# Mutating a nanobody against a YCII-related protein

The target was a bacterial YCII-related domain-containing protein, and the sequence used may represent a single domain of it.

Target sequence: MHYVIYAYDHANALDRRMAARPAHIDYVGQLKAAGKFLLGGALLDPAGNMIGSMLILNLETEDELTTYLHTDPYIVQGVWDTIDIKPFRQANV

Starting nanobody (VHH): QVQLQESGGGLVQAGGSLRLSCAVSGSIFNFNFMDWYRQAPGKQRELVASLSSSGSTKYADSVKGRFTITRDNAKNTVYLQMNSLKPEDTAVYYCHALRLVLSPDGRAGLYWGQGTQVTVSS

Backbone model:
Amino acid sequence: MHYVIYAYDHANALDRRMAARPAHIDYVGQLKAAGKFLLGGALLDPAGNMIGSMLILNLETEDELTTYLHTDPYIVQGVWDTIDIKPFRQANV
Amino acid sequence: QVQLQESGGGLVQAGGSLRLSCAVSGSIFNFNFMDWYRQAPGKQRELVASLSSSGSTKYADSVKGRFTITRDNAKNTVYLQMNSLKPEDTAVYYCHALRLVLSPDGRAGLYWGQGTQVTVSS
Repeated sequence: MHYVIYAYDHANALDRRMAARPAHIDYVGQLKAAGKFLLGGALLDPAGNMIGSMLILNLETEDELTTYLHTDPYIVQGVWDTIDIKPFRQANV
Repeated sequence: QVQLQESGGGLVQAGGSLRLSCAVSGSIFNFNFMDWYRQAPGKQRELVASLSSSGSTKYADSVKGRFTITRDNAKNTVYLQMNSLKPEDTAVYYCHALRLVLSPDGRAGLYWGQGTQVTVSS
């Protein structure tokens, strides 16, 4: 199942985000190597500052989603304030 | 506004027990997960126990058989019963809640308590 994820940082979370980012990038790289990551990056405000994240994941089971939600450094280290996760089907274009 | 408040931490001798509480205040929410994390000095924060809305539990291997996560829905409180405590269990313990709304407004909440110190002396 593909999932689209929109997450927004806590107010004034930029320092926490930068501290957690090396671990987050490493974790997402592991997901990519396992075929579980399709696309992702930072959400920006109009001035180009990071304010959140968007990811598209490929997770086969509820246990994999549970594992993701308990593992992502941006969740574990309290960077993200809110998260919206939806099942997603890519259009054939 | 949802807030999580931990209590029940303190100093205990190895082999002892503590029960941590996490009280939920503010609006009533239907959380998908209520969790306990811990962070020892110089270490990354790690998941200790997780309780799903369906009642399924998951534990870190280092605490299986010693720790139990439960909830009291009437009191809006989640507990972590910690038995047979070891010095390596010394950490700040954090309550965490995830509300995953896959429907009308599409937003989820990630809520953290401020933490409670647990110190296990030999």

The target's site had a helical side, including Glu62, Leu65, Thr66, Leu69, His70, Ile75 and Val76, and a strand running from Asp81 to Pro87. Numbering is sequential along each chain and follows no antibody scheme.

In the starting nanobody, Phe33 and Asp35 of CDR1 met the target's His70, and framework Tyr37 lay against its Val76. CDR3 supplied leucines 98, 100, 102 and 110 for packing, while its Ala108 formed a backbone hydrogen bond with the target's Ile83.

All structures and outcomes here were computed, and none came from a binding measurement. Each candidate was made from the baseline, the best design up to that point, and compared with it.

## 1. Position 110

With valine in place of Leu110 in CDR3, predicted affinity decreased. Leucine had rested against the target's Ile75, Trp80 and Ile83, whereas the valine candidate could not be placed reliably. Valine may have fitted this hydrophobic patch poorly, but no new contacts were available to test that idea. The baseline kept leucine.

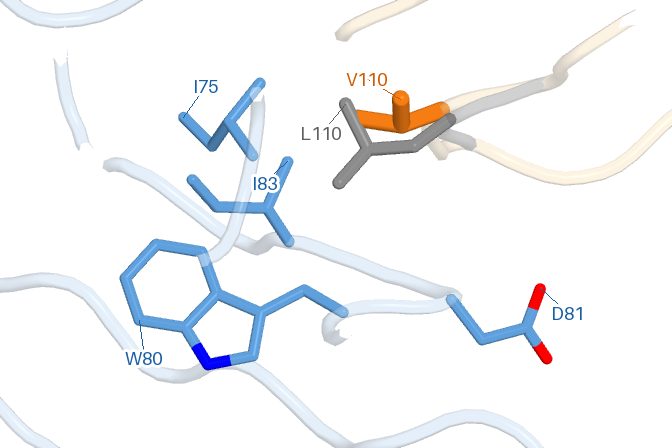
Valine (orange) in place of Leu110 (gray), overlaid on the earlier pose beside target Ile75, Trp80, Asp81 and Ile83 (blue). These views use one predicted model apiece and draw its polar contacts as dashes; the description keeps to bonds found in a majority of the models.

## 2. Position 109

Lysine in place of Gly109 increased predicted affinity. Glycine had made no consistent contact, but lysine formed a salt bridge with the target's Asp81, and the nanobody's Ala108 gained packing against target Leu69. Pairing a positive side chain with an unused carboxylate probably explained the gain. This candidate became the baseline.

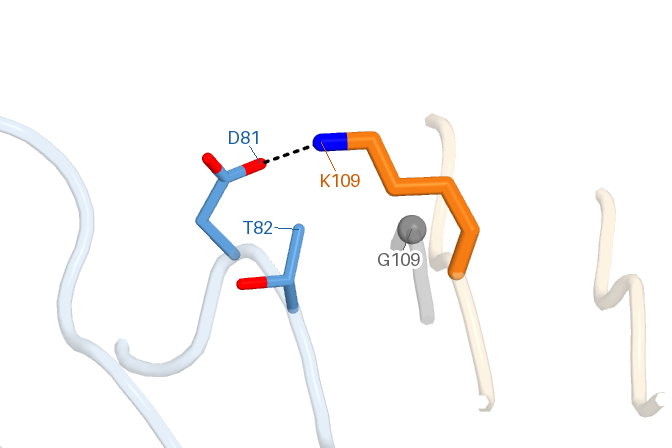
Lysine in place of Gly109, with target Asp81 and Thr82.

## 3. Positions 102, 107 and 110

This candidate combined arginine in place of Leu102, leucine in place of Arg107 and isoleucine in place of Leu110, and it ranked worse. In the baseline, Leu102 had touched the target's Glu62 and Ile85, Arg107 had paired with its Asp84, and Leu110 had covered its hydrophobic patch. No dependable binding arrangement emerged, and the loss could not be assigned to one mutation. All three were dropped.

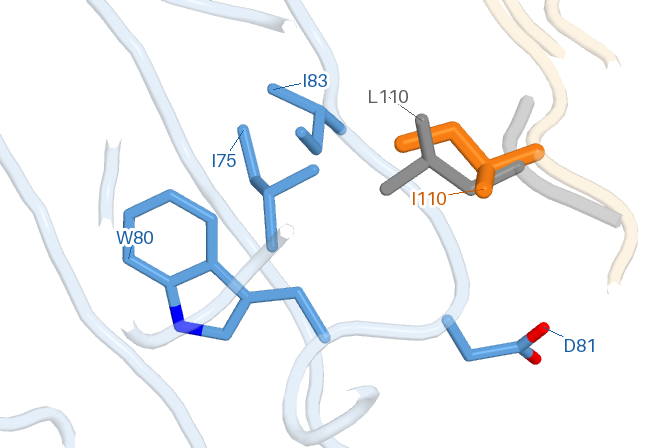
Isoleucine in place of Leu110, overlaid on the earlier pose beside target Ile75, Trp80, Asp81 and Ile83.

## 4. Position 110

Predicted affinity was higher with proline in place of Leu110. Proline retained contact with the target's Ile75 and Ile83 but gave up Trp80. The nanobody's Lys109 added a hydrogen bond to the backbone of target Asp81, and framework Arg45 traded a hydrogen bond with target Gln77 for one to the backbone of Val76.

Since valine had ranked worse, a smaller side chain was not a sufficient explanation. Proline's ring restricts the backbone and may have held CDR3 in a shape suited to the target's strand. It joined Lys109 in the baseline.

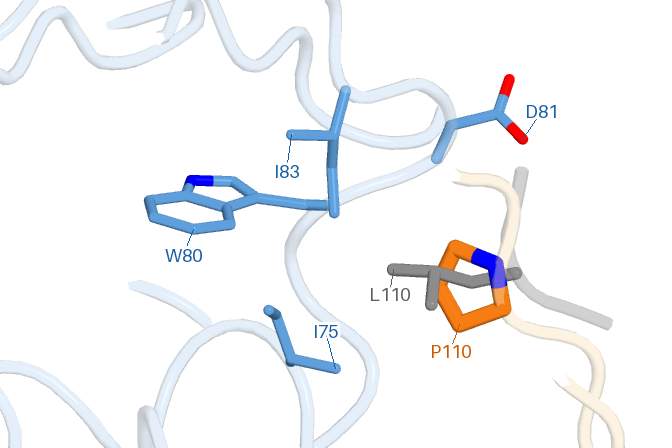
Proline in place of Leu110, with target Ile75, Trp80, Asp81 and Ile83.

## 5. Position 102

Isoleucine in place of Leu102 was expected to hurt binding. Leucine had reached the target's Glu62, Leu65 and Ile85, while isoleucine kept only Glu62. The two are isomers, but isoleucine branches closer to the backbone, which apparently cost it both hydrophobic partners in this version of the loop. The baseline was unchanged.

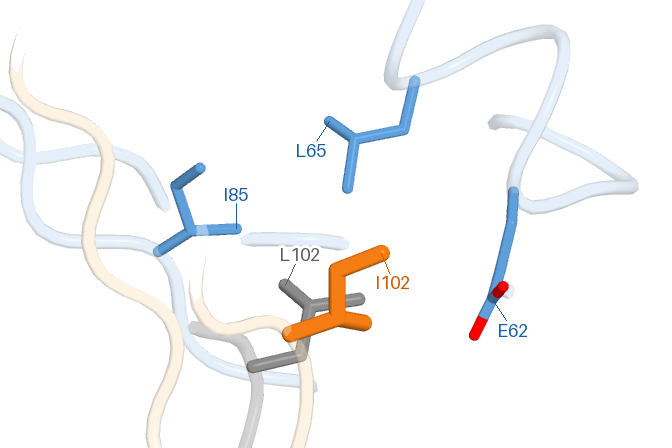
Isoleucine in place of Leu102, with target Glu62, Leu65 and Ile85.

## 6. Position 100

Phenylalanine in place of Leu100 ranked worse. Leucine had touched only the target's Leu69, and the ring added Leu65 and Ile85, while the nanobody's Leu102 reached target Tyr3. However, framework Arg45 lost its hydrogen bond to target Val76. Accommodating the ring may have shifted the nanobody enough to offset the extra packing, and leucine was retained.

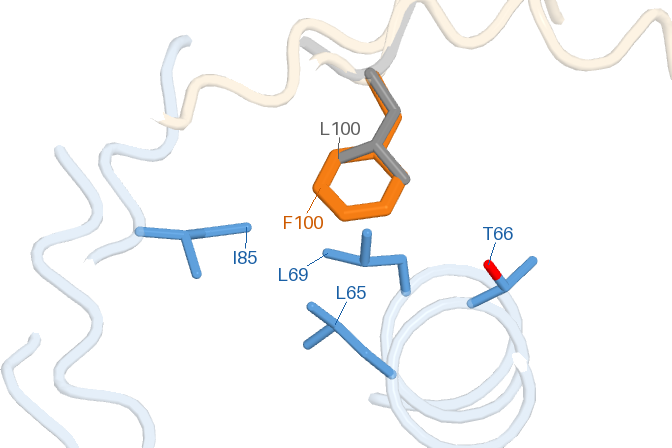
Phenylalanine in place of Leu100, with target Leu65, Thr66, Leu69 and Ile85.

## 7. Position 100

With tyrosine in place of Leu100, predicted affinity decreased sharply. Both side chains lay against the target's Leu69 alone, so tyrosine brought bulk and a hydroxyl group without gaining a partner. The contacts did not explain the size of the drop. The baseline stood.

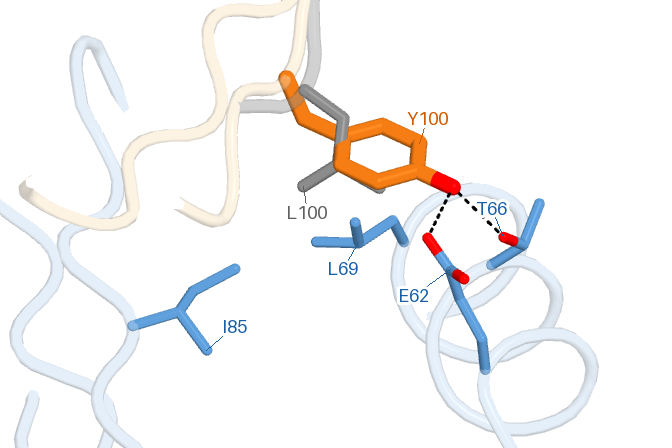
Tyrosine in place of Leu100, with target Glu62, Thr66, Leu69 and Ile85.

## 8. Position 107

Leucine in place of Arg107 lowered predicted affinity. Arginine had lain against the target's Thr82 and formed a salt bridge with Asp84, whereas leucine only grazed Ile83 and Asp84. The likely cost was the loss of a charge pair with little packing in return, and the mutation was not kept.

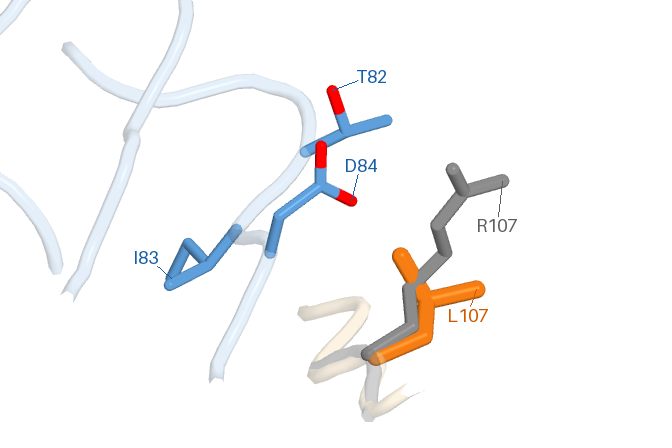
Leucine in place of Arg107, with target Thr82, Ile83 and Asp84.

## 9. Positions 100, 102 and 107

Tyrosine in place of Leu100, isoleucine in place of Leu102 and leucine in place of Arg107 together ranked far worse. The original residues had linked the target's Leu65 and Leu69 to its strand, including the salt bridge at Asp84. The candidate's position on the target was too uncertain to interpret. Each mutation had ranked worse alone, and combining them offered no rescue, so the baseline remained.

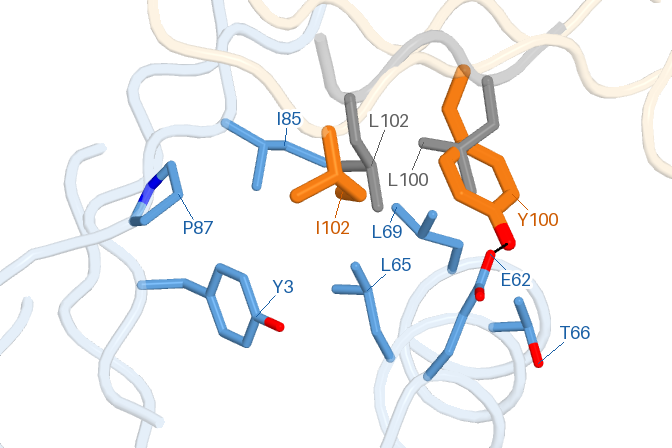
Tyrosine in place of Leu100 and isoleucine in place of Leu102, with target Glu62, Leu65, Leu69 and Ile85 among the residues drawn.

## 10. Position 102

Predicted affinity was lower with arginine in place of Leu102. Leucine's contacts with the target's Glu62, Leu65 and Ile85 disappeared, and the nanobody's Leu100 lost target Leu69. Although Glu62 offered an opposite charge, arginine found no lasting partner, suggesting that this position called for hydrophobic packing. Arginine was discarded.

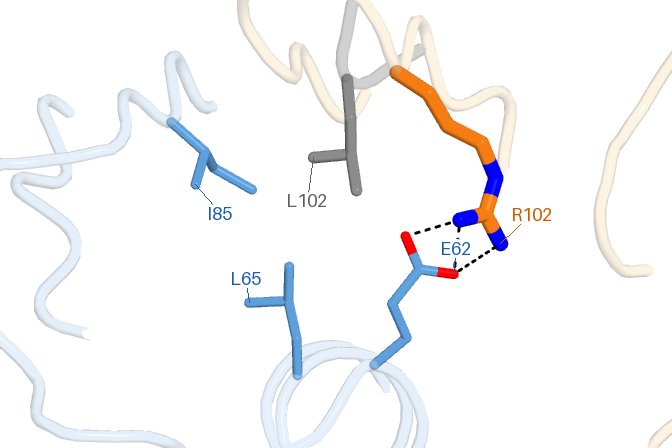
Arginine in place of Leu102, with target Glu62, Leu65 and Ile85.

## 11. Positions 102, 107 and 108

Isoleucine in place of Leu102, leucine in place of Arg107 and serine in place of Ala108 together increased predicted affinity. Ile102 kept the target's Leu65 and Ile85 and exchanged Glu62 for Pro87. Leu107 lay against target Thr82 and Asp84, without arginine's salt bridge. Ser108 preserved alanine's packing and backbone hydrogen bond with target Ile83, but no longer touched Leu69.

The surrounding loop also changed partners. The nanobody's Ser103 took over from Gly106 in bonding backbone to backbone with target Ile85. It also packed against target Lys86, which lost its salt bridge to the nanobody's Asp105.

The mutations at 102 and 107 had each ranked worse alone, so this rearrangement may have given them a more suitable setting. Serine was never tested alone and could not be credited separately. All three entered the baseline.

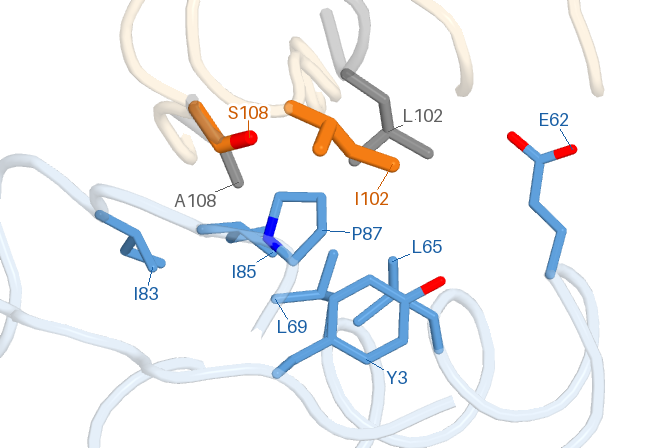
Isoleucine in place of Leu102 and serine in place of Ala108, with target Leu65, Ile83, Ile85 and Pro87 among the residues drawn.

## 12. Position 108

Isoleucine in place of Ser108 was expected to hurt binding severely. Serine had sat against the target's Ile83, with the two backbones hydrogen bonded, but the isoleucine candidate yielded no trustworthy complex. Alanine and serine had both fitted here, suggesting that a bulky side chain crowded the close approach of the chains. Serine stayed.

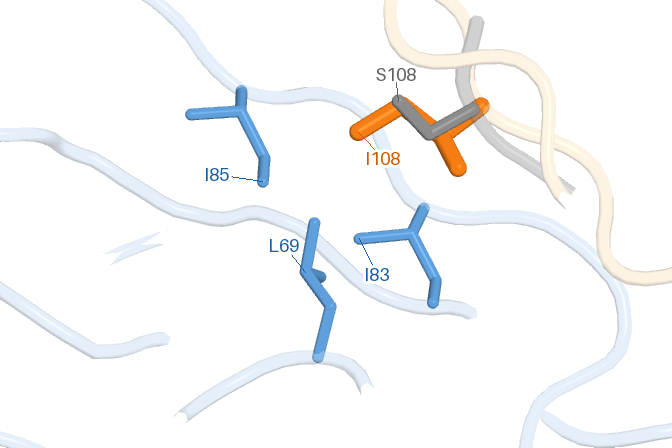
Isoleucine in place of Ser108, with target Leu69, Ile83 and Ile85.

## 13. Position 33

With glycine in place of Phe33 in CDR1, the candidate ranked far worse. The ring had covered the target's Thr66 and His70, and glycine held neither. The nanobody's Leu98 picked up His70, and its Gln44 and Arg45 reached target Gln77. Meanwhile, Arg45, Leu100 and Leu107 lost contacts with target Val76, Leu69 and Thr82, respectively. Such scattered changes suggested that the ring helped orient the whole nanobody, and it was retained.

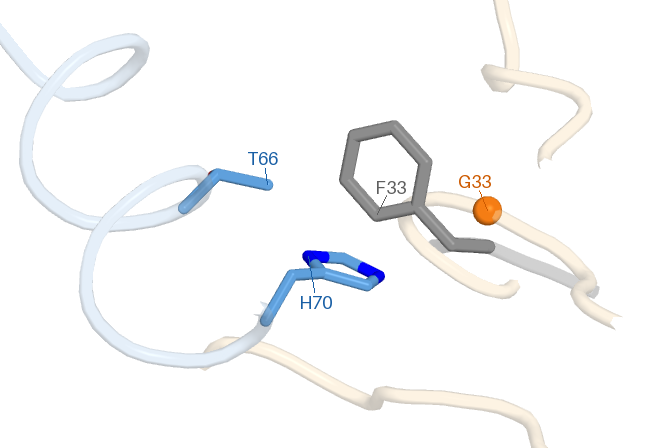
Glycine in place of Phe33, with target Thr66 and His70.

## 14. Position 100

On the current baseline, tyrosine in place of Leu100 left predicted affinity about the same. It kept leucine's contact with the target's Leu69 and added Glu62, Leu65, Thr66 and Ile85. The same mutation had ranked far worse in candidate 7, so the rearranged CDR3 may have made room for the ring. Broader contact still brought no clear advantage, and the baseline kept leucine.

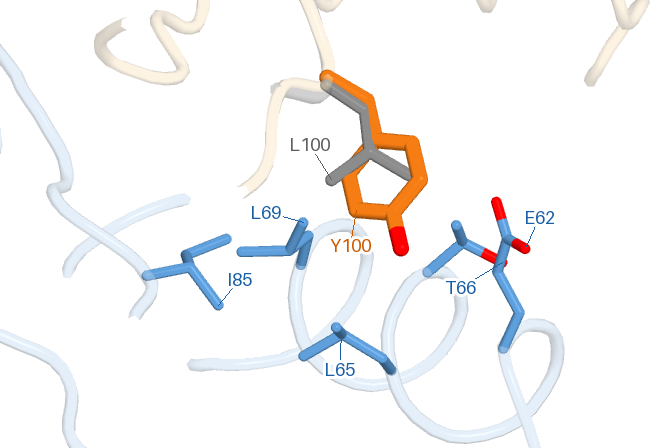
Tyrosine in place of Leu100, with target Glu62, Leu65, Thr66, Leu69 and Ile85.

## 15. Positions 35, 98 and 108

Asparagine in place of Asp35, isoleucine in place of Leu98 and methionine in place of Ser108 ranked far worse as a set. The original residues had engaged the target's His70, Leu69 and Ile83, respectively, and the candidate could not be positioned with confidence. Crowding at 108 would agree with candidate 12, but the lost charge at 35 or altered branching at 98 could also have contributed. None was carried forward.

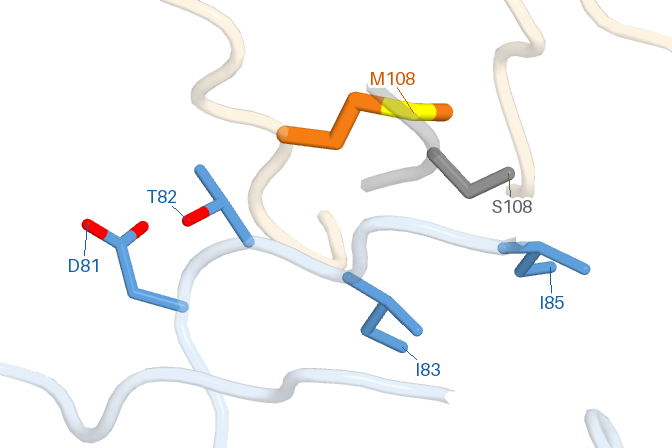
Methionine in place of Ser108, overlaid on the earlier pose beside target Asp81, Thr82, Ile83 and Ile85.

## 16. Position 33

Tyrosine in place of Phe33 ranked about level with the baseline. It preserved the packing against the target's Thr66 and His70 and added a hydrogen bond to Thr66. Together with the glycine result, this suggested that the ring mattered most, with the new bond perhaps only replacing one to water. Phenylalanine remained.

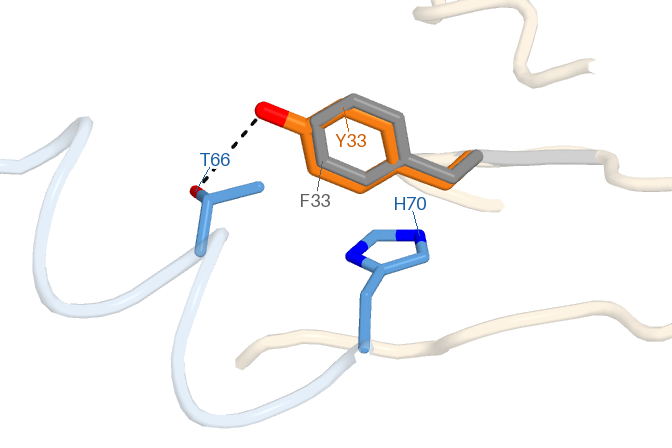
Tyrosine in place of Phe33, with target Thr66 and His70.

## 17. Position 109

Predicted affinity was much lower with leucine in place of Lys109. Lysine had held the target's Asp81 through both a salt bridge and a hydrogen bond to its backbone. The leucine candidate had no reliably modelled placement, but its hydrocarbon side chain could have supplied neither interaction. This supported the inference that charge complementarity mattered here, and lysine was kept.

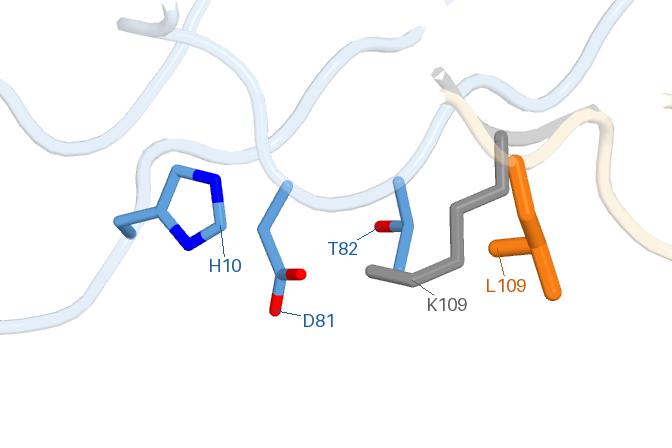
Leucine in place of Lys109, with target His10, Asp81 and Thr82.

## 18. Positions 33, 35 and 100

The combination of leucine in place of Phe33, glutamine in place of Asp35 and tryptophan in place of Leu100 greatly decreased predicted affinity. The original residues had all met one helical region of the target, at Thr66, Leu69 and His70. With no credible complex to inspect, the effects of removing a ring, neutralizing a charge and adding bulk could not be separated. The baseline was unchanged.

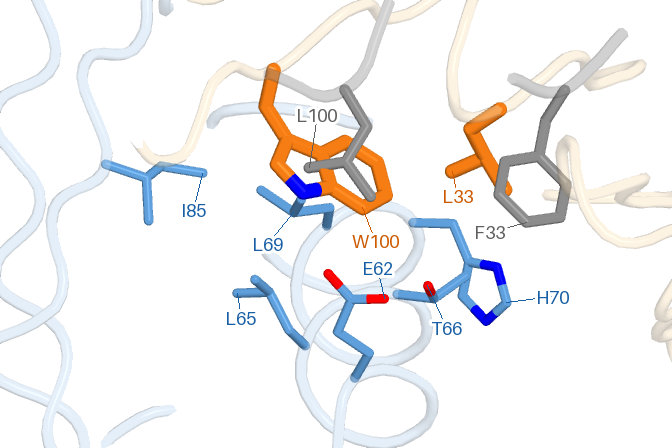
Tryptophan in place of Leu100 and leucine in place of Phe33, with target Glu62, Leu65, Thr66, Leu69, His70 and Ile85.

## 19. Position 107

Proline in place of Leu107 ranked worse. Leucine had packed against the target's Thr82 and Asp84, while proline merely brushed those residues and Ile83. The nanobody's Ser108 lost packing on target Ile83, and its Lys109 and Arg45 lost hydrogen bonds to the backbones of target Asp81 and Val76. New contacts from its Asp35 to target His70 and its Gln44 to target Ala19 and Gln77 evidently did not compensate. Proline's rigidity may have bent this part of CDR3 away from the strand, and leucine stayed.

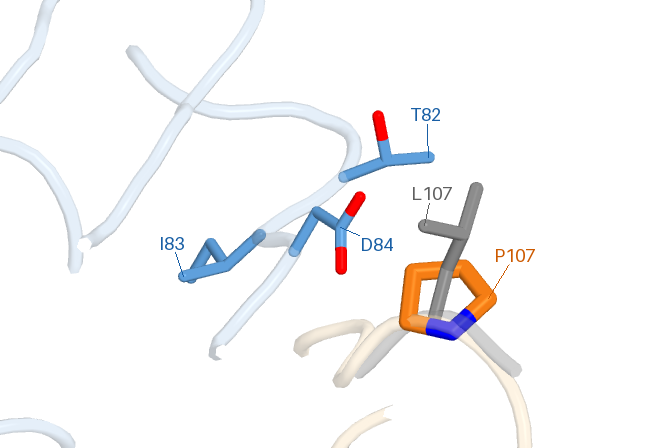
Proline in place of Leu107, with target Thr82, Ile83 and Asp84.

## The final design and what the target favored

Candidate 11 was the best design overall. It ranked far better than the start and had a confidently predicted interface. Its mutations, all in CDR3, were Ile102, Leu107, Ser108, Lys109 and Pro110.

Final sequence: QVQLQESGGGLVQAGGSLRLSCAVSGSIFNFNFMDWYRQAPGKQRELVASLSSSGSTKYADSVKGRFTITRDNAKNTVYLQMNSLKPEDTAVYYCHALRLVISPDGLSKPYWGQGTQVTVSS

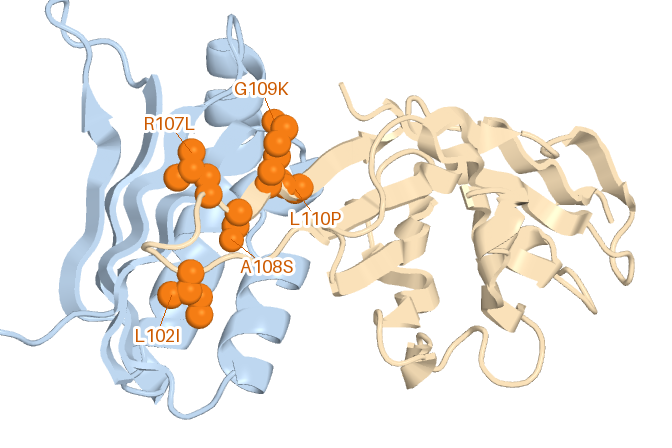
The final complex, with the target in pale blue, the nanobody in pale orange and side chains that differ from the start as orange spheres.

On the target's helical side, the predictions favored an aromatic ring at nanobody position 33, over Thr66 and His70. Asp35 bonded to target His70 and Leu98 packed on target Leu69, although neither was varied alone. Leucine sufficed at 100, where larger rings ranked no better and often worse. Framework Tyr37, Arg45 and Trp112 surrounded the target's Val76.

Along the strand, the predictions favored a CDR3 that paired its backbone with the target's Ile83 and Ile85. That meant a small residue at nanobody position 108, lysine at 109 facing target Asp81, and proline at 110 against target Ile75 and Ile83. Position 102 suited an aliphatic side chain near target Leu65 and Ile85, but Ile102 and Leu107 were favored only as a set with Ser108. The changes to avoid, according to the predictions, were removing the ring at 33, arginine at 102, proline at 107, bulk at 108, a hydrophobic replacement for Lys109 and valine at 110.